The starting design was a 126-residue nanobody that met its target, a WYL domain-containing protein from Psychrobacter sanguinis, with all three CDR loops.

Target sequence: MILRLKINHIAAQHLTERPLSNDQTLEKLDEKNLLLTATVMNTVRLEDWLISMSHMSEVLEPVKLREMIIDRLTDGLNQYTK

Starting nanobody: EVQLVESGGGLVQAGDSLRLSCTASGRNFYPVYMAWFRQAPGKEREFVSVINRLDGTTDYADSVRGRFSISADSAKNTVYLQMNSLKPEDTAVYYCAVTNRITLYDVRDENEFDHWGQGTQVTVSS

Here is the predicted structure of the unmutated complex.
């Protein structure tokens, strides 16, 4: 699948050492945010990494992955707010 | 469309210093690796130096290590090459090269870089 991830500059700095794929590229979105594009497999390690970076990122595509991340974050927030 | 503009070349004496600069322009382009290559008359183009803008890591050809320093402007898409203690052997056309790829097989390989400048001449007389 092709992952398109909005990330801030801090989140991007670690991608050299821990690449998501061999084809990962960056584009500028705005003053604070970059667009990461990478061809990845949907694995537990990827999902866990996305959750760990969720305070500095937003999954844009694929939509099913975005929805799964939203559901996990909602469940996580519910642990702290109720 | 990505455009690169190099500047700072010229004619200098052995032992002198020069500073090259290169600015990458393009809508939404973000150069991750920015590098300098050089080509002397009758020789193949060779790697000089590279910087990764994400983590600040650098690399240098052995022939320039300790004399040349690469840096990047954090706010601009600009890379610099500070060339100290210049030798006649440093005479070449210096090329800026960039890519927005984060993962390279070999950061010294010119085929890893998608965008190239026109080059700036550096001539070091003895």
């Amino acid at each position: 699948m092709i992952l398109r991830l909005k990330i801030n500059h801090i989140a991007a700095q670690h991608l050299t050492e821990r690449p998501l794929s061999n084809d990962q590229t960056l584009e500028k979105l705005d003053e604070k945010n970059l667009l990461l594009t990478a061809t990845v497999m949907n694995t537990v390690r990827l999902e866990d990494w996305l959750i760990s970076m969720s305070h500095m990122s937003e999954v844009l595509e694929p939509v099913k992955l975005r929805e799964m991340i939203i559901d996990r974050l909602t469940d996580g927030l519910n642990q702290y707010t109720k | 469309e990505v455009q690169l503009v190099e500047s700072g070349g010229g004619l200098v004496q052995a032992g002198d210093s020069l500073r090259l600069s290169c600015t990458a322009s393009g809508r939404n382009f973000y150069p991750v690796y920015m590098a300098w290559f050089r080509q002397a008359p009758g020789k193949e183009r060779e790697f000089v130096s590279v910087i990764n803008r994400l983590d600040g890591t650098t690399d240098y050809a052995d022939s320039v290590r300790g004399r040349f320093s690469i840096s990047a402007d954090s706010a601009k898409n600009t890379v610099y090459l500070q060339m100290n203690s210049l030798k006649p052997e440093d005479t070449a056309v210096y090329y800026c090269a960039v890519t927005n790829r984060i993962t390279l097989y070999d950061v010294r390989d010119e085929n890893e870089f998608d965008h190239w400048g026109q080059g700036t001449q550096v001539t070091v007389s003895s």

Residues are numbered sequentially along each chain, not by an antibody scheme. The structures here were computed, and every effect on binding is a prediction drawn from them.

CDR3 ran along a target strand, with Asn100 and Ile102 forming backbone hydrogen bonds to the target's Leu26 and Gln24. In CDR1, Asn28 paired with the backbone of target Lys28, while Tyr30 and Val32 leaned on target Leu26. CDR2 faced a helix: Asn52 hydrogen-bonded to the target's Thr16, Leu54 touched its Ala12 and Leu26, and Asp55 sat near the like charge of its Glu17. Each step mutated the baseline, meaning the best design up to that point.

The first step, Ile102Leu/Thr103Asn in CDR3, was expected to give a much stronger binder. Leu102 kept isoleucine's contacts with target Leu15, Gln24, Thr25 and Leu26. Asn103 retained a hydrogen bond to target Gln24, traded contact with Asn22 for Pro19, and bonded to the backbone of Thr16, perhaps thanks to its longer reach. In CDR2, Leu54's backbone gained a hydrogen bond to target Gln13, while Asn52 lost its bond to Thr16. Neither mutation could be credited alone, and both entered the baseline.

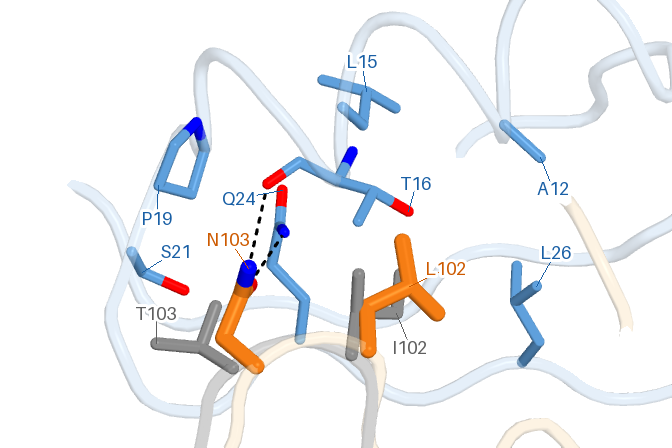
Ile102Leu/Thr103Asn near target Leu15, Thr16, Pro19 and Gln24, with old side chains in gray, new ones in orange and target residues in blue. Throughout, dashed lines are the polar contacts of just the one model drawn; the discussion ignores those that don't recur across predictions.

Val32Ile in CDR1 was expected to make a much weaker binder. Isoleucine touched target Leu26 just as valine had, but the nanobody's Leu54 lost contact with that residue. The extra carbon may have crowded a snug spot, although the contacts hardly explained so large a drop.

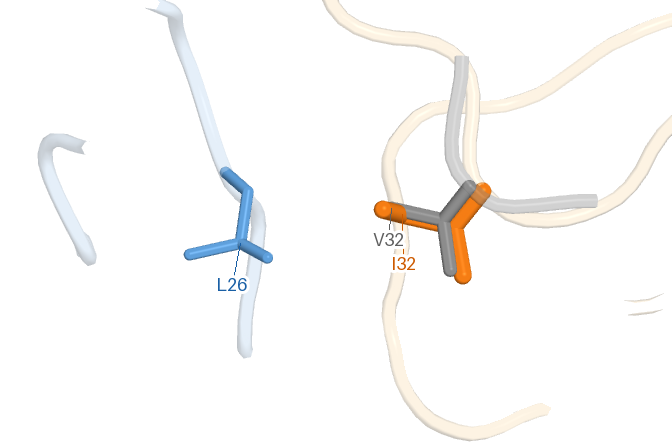
Val32Ile beside target Leu26.

With Leu54Val in CDR2, the expectation was a stronger binder. Valine gave up target Leu26, kept Ala12 and settled against Gln13, with the backbone hydrogen bond intact. A shorter hydrophobic side chain apparently suited the helix, and this position could evidently do without Leu26. Val54 joined the baseline.

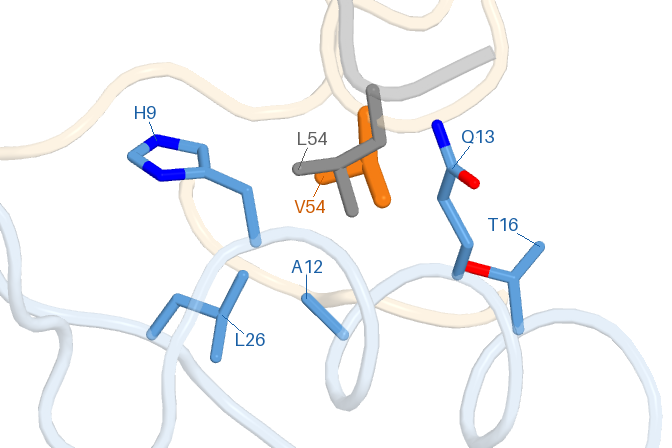
Leu54Val with target Ala12, Gln13, Thr16 and Leu26.

Asn28Gly left the expected binding about the same. This CDR1 residue held target Lys28 through a backbone hydrogen bond, which glycine made equally well without a side chain. The baseline kept Asn28.

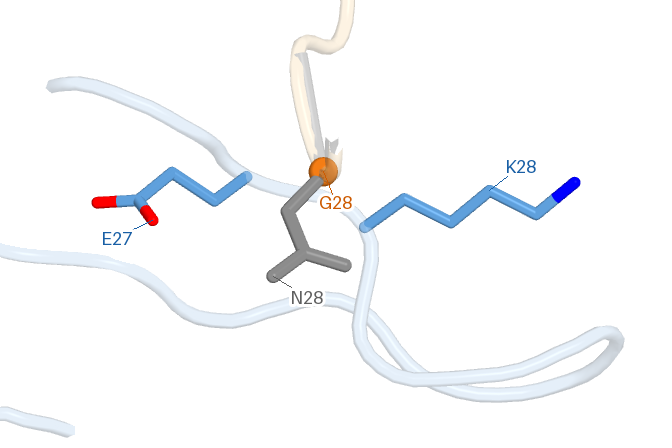
Asn28Gly next to target Glu27 and Lys28.

A much weaker binder was expected from Arg101Tyr in CDR3. Arginine had only grazed target Asn22, Gln24 and Thr25, yet the variant could not be placed reliably on the target. Such light contacts did not explain the loss; the residue may have helped shape the loop.

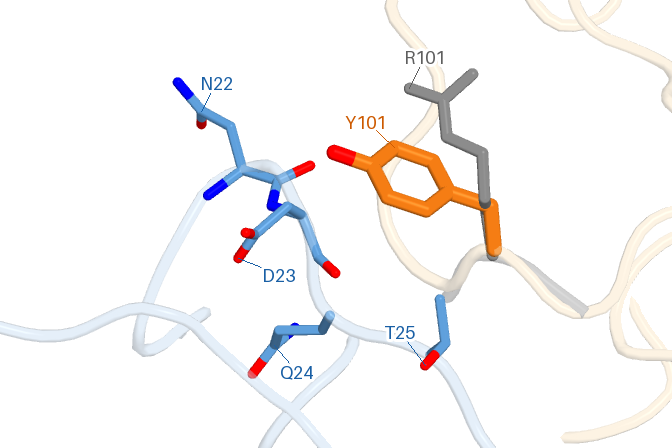
Arg101Tyr laid onto the earlier design's pose, near target Asn22, Asp23, Gln24 and Thr25.

Tyr30Thr/Leu102Lys was also expected to be a far weaker binder, and its binding position was uncertain. Tyr30 had covered target Leu26, Glu27 and Leu34, while Leu102 had nestled among Leu15, Thr16, Gln24 and Leu26. Removing the ring or putting a charge among those leucines could each have been costly.

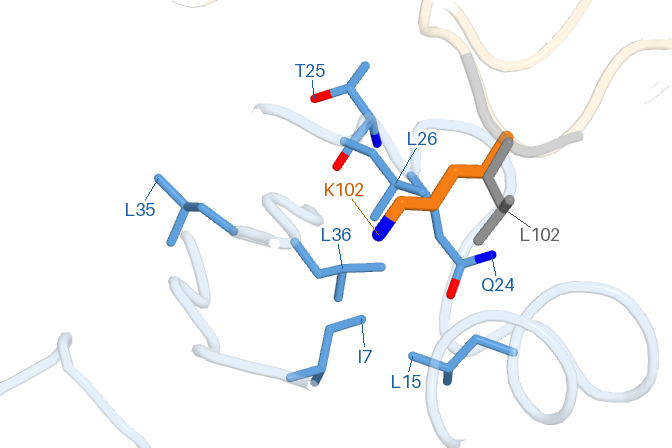
Leu102Lys laid onto the earlier design's pose, among target Leu15, Gln24, Leu26 and Leu36.

Asn28Arg/Leu102Thr produced what was expected to be a much weaker binder. Arg28 formed a salt bridge with target Glu27, and Thr102 added hydrogen bonding to Gln24 but no longer reached Leu15 or Thr16. Val54 lost its hold on target Ala12 and Gln13, and Asn103 exchanged its bond to Gln24 for one to the Asn22 backbone. The new polar contacts seemingly could not repay the lost hydrophobic fit.

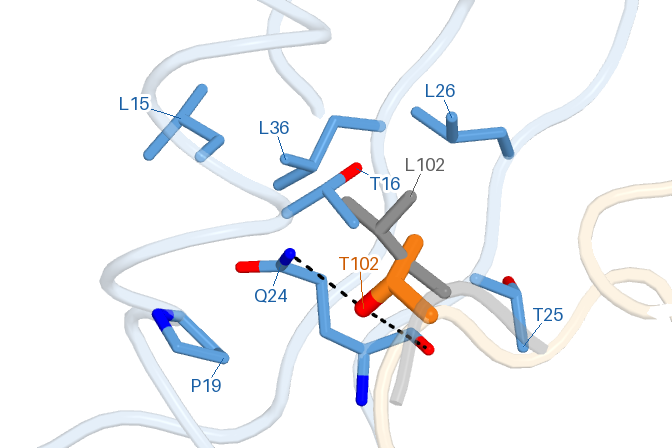
Leu102Thr with target Leu15, Thr16, Gln24 and Leu26.

For Asn52Ala/Val54Trp in CDR2, the prediction was a much weaker binder, with no dependable placement. Asn52 had only brushed target Thr16, whereas Val54 had fitted against Ala12 and Gln13. Tryptophan was plausibly too bulky there, though the alanine might have contributed.

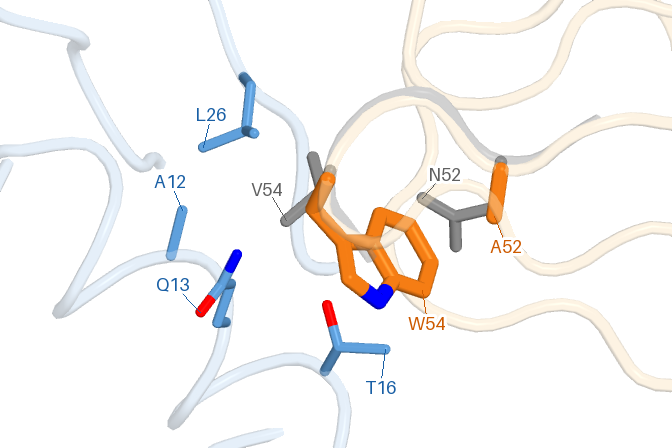
Asn52Ala/Val54Trp laid onto the earlier design's pose, facing target Ala12, Gln13 and Thr16.

Leu102Ile/Asn103Thr restored the original CDR3 and was expected to be a far weaker binder. The modeled complex was too uncertain to read contacts from. The result supported the leucine and asparagine as a pair, including Asn103's link between target Thr16 and Gln24, without separating their roles.

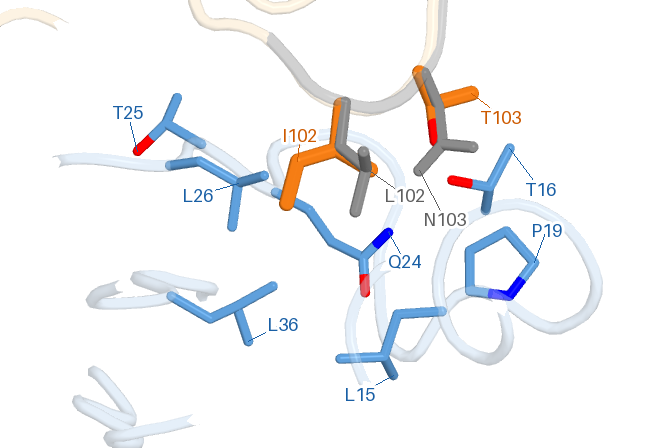
Leu102Ile/Asn103Thr laid onto the earlier design's pose, near target Leu15, Thr16, Pro19 and Gln24.

On its own, Tyr30Gln was expected to yield a much weaker binder, again without a settled position. Tyrosine had offered a broad, flat face to target Leu26, Glu27 and Leu34. A flexible, polar glutamine was probably a poor cover for the two leucines.

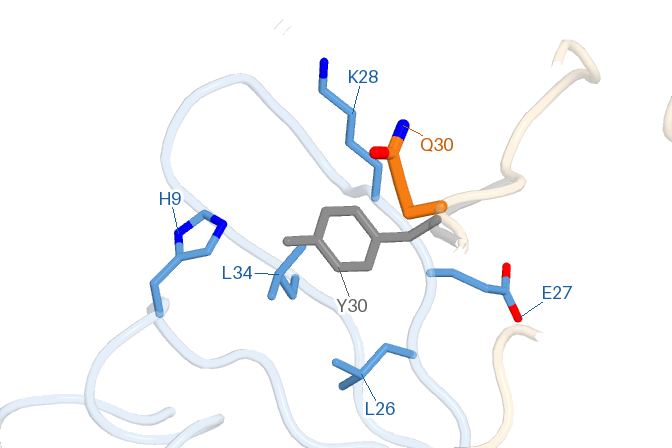
Tyr30Gln laid onto the earlier design's pose, by target Leu26, Glu27 and Leu34.

Val54Leu/Leu102Ile made for a much weaker expected binder. Leu54 touched target Leu26 in place of Ala12 and Gln13, Ile102 lacked leucine's contact with Thr16, and Asn103 slipped off Pro19. Leucine at 54 had earlier been only moderately behind valine, so the large drop suggested that branching at 102 mattered too. Isoleucine branches right beside the backbone, leucine one carbon farther out.

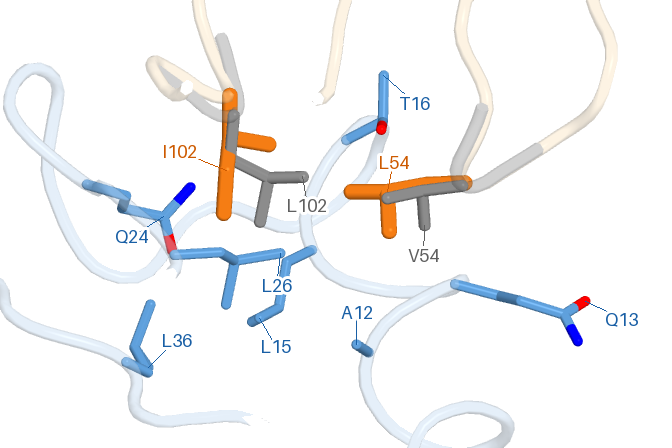
Val54Leu/Leu102Ile with target Ala12, Gln13, Leu15, Thr16 and Leu26.

The CDR2 pair Val54Thr/Asp55Glu was expected to be a considerably weaker binder. Thr54 hydrogen-bonded to target Thr16 but abandoned Ala12 and Gln13. Glu55 rested against Thr16, which aspartate had scarcely reached, and kept the negative charge. Replacing a valine methyl with a hydroxyl may have unseated the loop, but the two effects could not be separated.

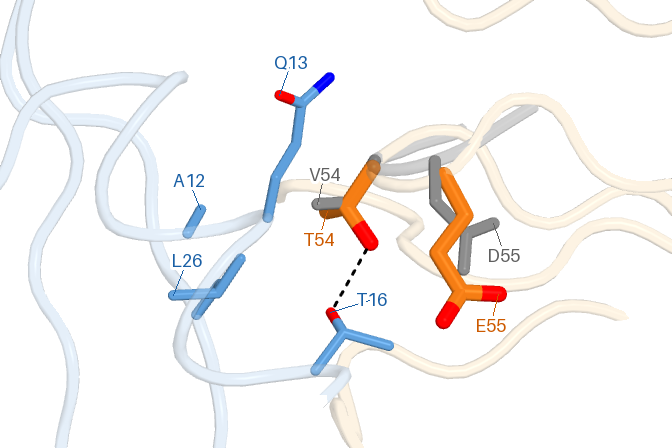
Val54Thr/Asp55Glu beside target Ala12, Gln13 and Thr16.

From Asn28Ser/Leu102Phe came another design expected to be a much weaker binder, with no trustworthy arrangement on the target. Since position 28 had tolerated glycine, phenylalanine was the likelier cause. Its rigid ring may not have fitted leucine's space between target Leu15 and Leu26.

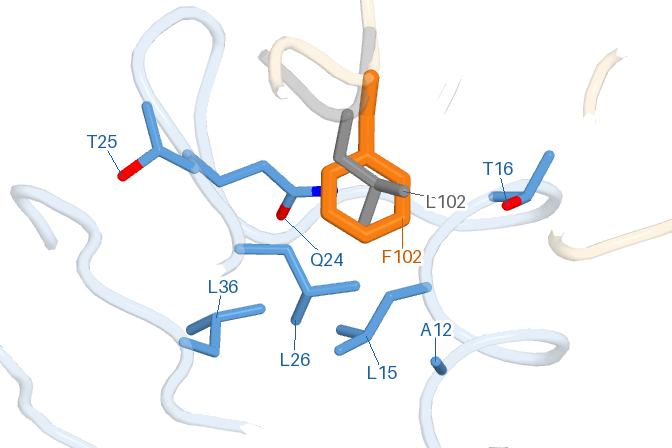
Leu102Phe among target Leu15, Thr16, Gln24 and Leu26.

Asn100Gln/Leu102Pro was expected to be a far weaker binder and could not be positioned with confidence. Both original residues had paired with the target strand, Asn100 at Leu26 and Leu102 at Gln24. Proline lacks a backbone NH and tends to disrupt such pairing, while glutamine may have been too long to repeat asparagine's side-chain bond to the Leu26 backbone.

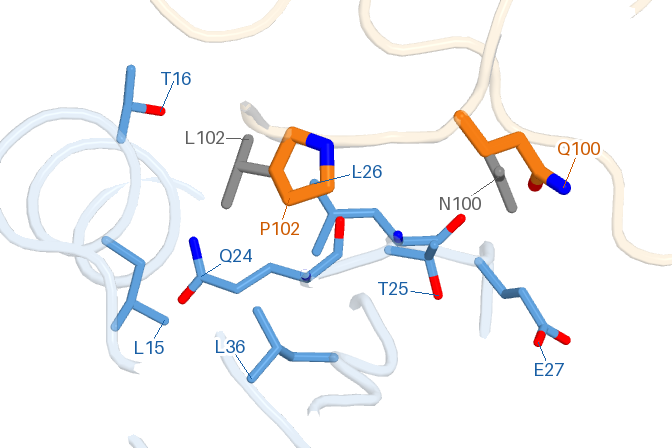
Asn100Gln/Leu102Pro laid onto the earlier design's pose, along target Gln24, Thr25 and Leu26.

After Asn28Gly/Tyr30Leu in CDR1, a much weaker binder was expected, and its placement was unclear. The glycine alone had been neutral, which pointed to the loss of Tyr30. Hydrophobicity by itself was apparently not enough to replace the ring over target Leu26 and Leu34.

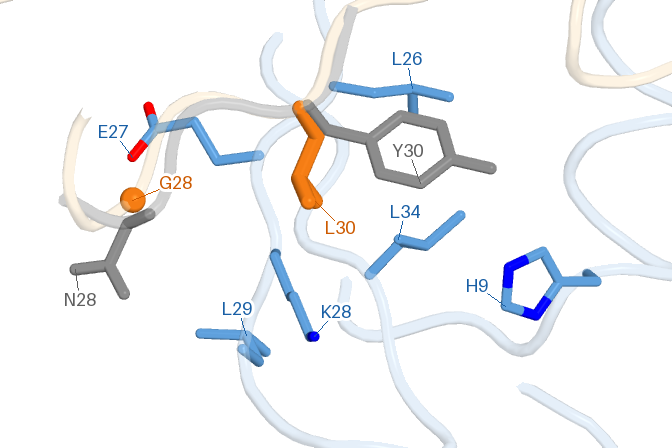
Asn28Gly/Tyr30Leu laid onto the earlier design's pose, near target Leu26, Glu27, Lys28 and Leu34.

Asn100Phe, too, was expected to be a much weaker binder, with no convincing bound arrangement. Asparagine had lain against target Thr25 and used both its backbone and its side chain to bond with the Leu26 backbone. Phenylalanine could not supply that side-chain bond and probably added unwelcome bulk.

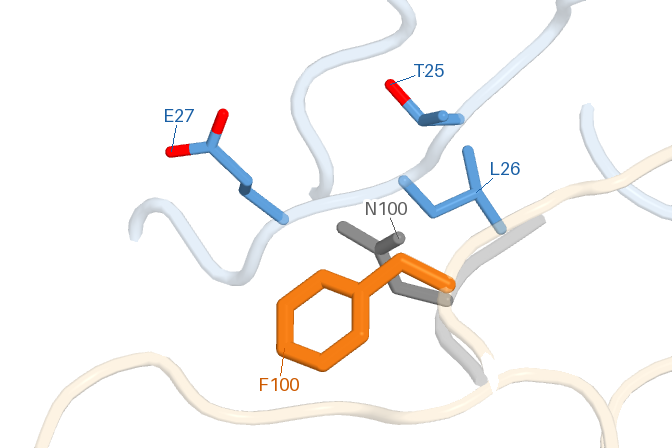
Asn100Phe laid onto the earlier design's pose, by target Thr25, Leu26 and Glu27.

Asp55Ile in CDR2 was expected to give a stronger binder. Where aspartate had only skimmed target Thr16, isoleucine lay against both Gln13 and Thr16, whose side chains offer nonpolar carbons despite their polar groups. Removing a negative charge that had started out near target Glu17 may also have helped. Ile55 was carried into the baseline.

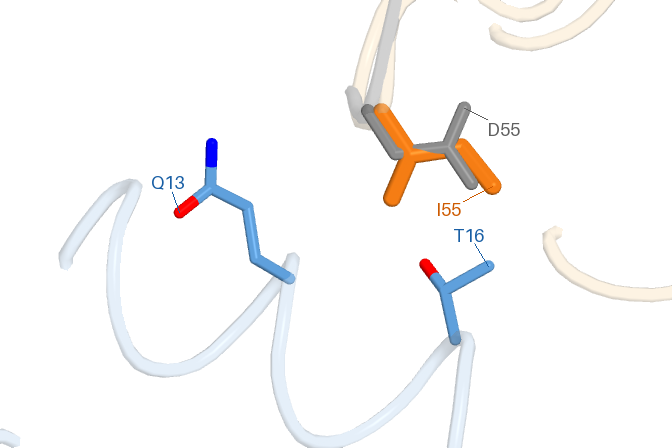
Asp55Ile with target Gln13 and Thr16.

Tried on this new baseline, Asn28Gly was again expected to be neither a stronger nor a weaker binder. The backbone hydrogen bond to target Lys28 persisted, suggesting once more that the side chain added little. Asn28 stayed.

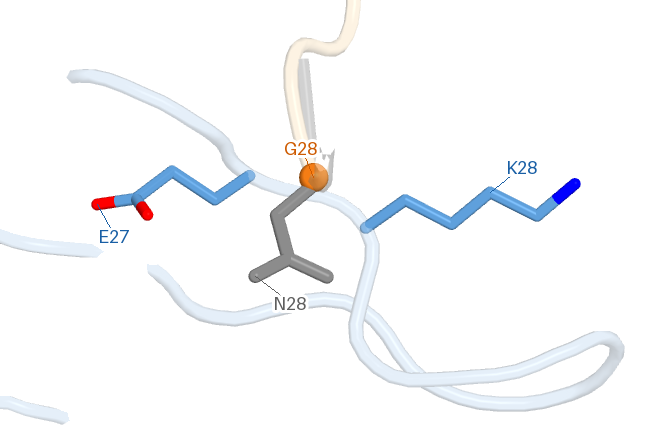
Asn28Gly alongside target Glu27 and Lys28.

The best design overall carried Leu54Val/Asp55Ile/Ile102Leu/Thr103Asn. Its interface was modeled with confidence, and it was expected to be a much stronger binder than the starting nanobody.

Final nanobody: EVQLVESGGGLVQAGDSLRLSCTASGRNFYPVYMAWFRQAPGKEREFVSVINRVIGTTDYADSVRGRFSISADSAKNTVYLQMNSLKPEDTAVYYCAVTNRLNLYDVRDENEFDHWGQGTQVTVSS

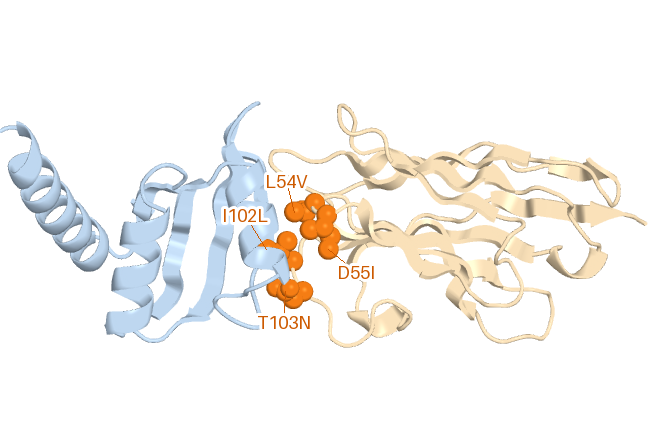
The whole final complex, with the target in pale blue, the nanobody in pale orange and the side chains that differ from the start as orange spheres.

The predictions favored a binder that paired with the target's backbone at Gln24, Leu26 and Lys28 while covering the hydrophobic surface alongside. In CDR3, that meant the small amide of Asn100 bonding to the strand, leucine at 102 against target Leu15 and Leu26, and Asn103 bridging target Thr16 and Gln24. In CDR1, they favored the aromatic Tyr30 over target Leu26 and Leu34, with the compact Val32 beside it, while position 28 worked mainly through its backbone. In CDR2, they favored modest, branched hydrophobic side chains, Val54 and Ile55, against the helix at Ala12, Gln13 and Thr16.

The predictions argued against removing the ring at 30, enlarging Val32 or Asn100, and swapping Arg101 for tyrosine. Bulky or polar residues at 54 and all the replacements for Leu102 also fared poorly, although these were tested only alongside other mutations. A new salt bridge or hydrogen bond did not rescue the designs that gave up close hydrophobic contact.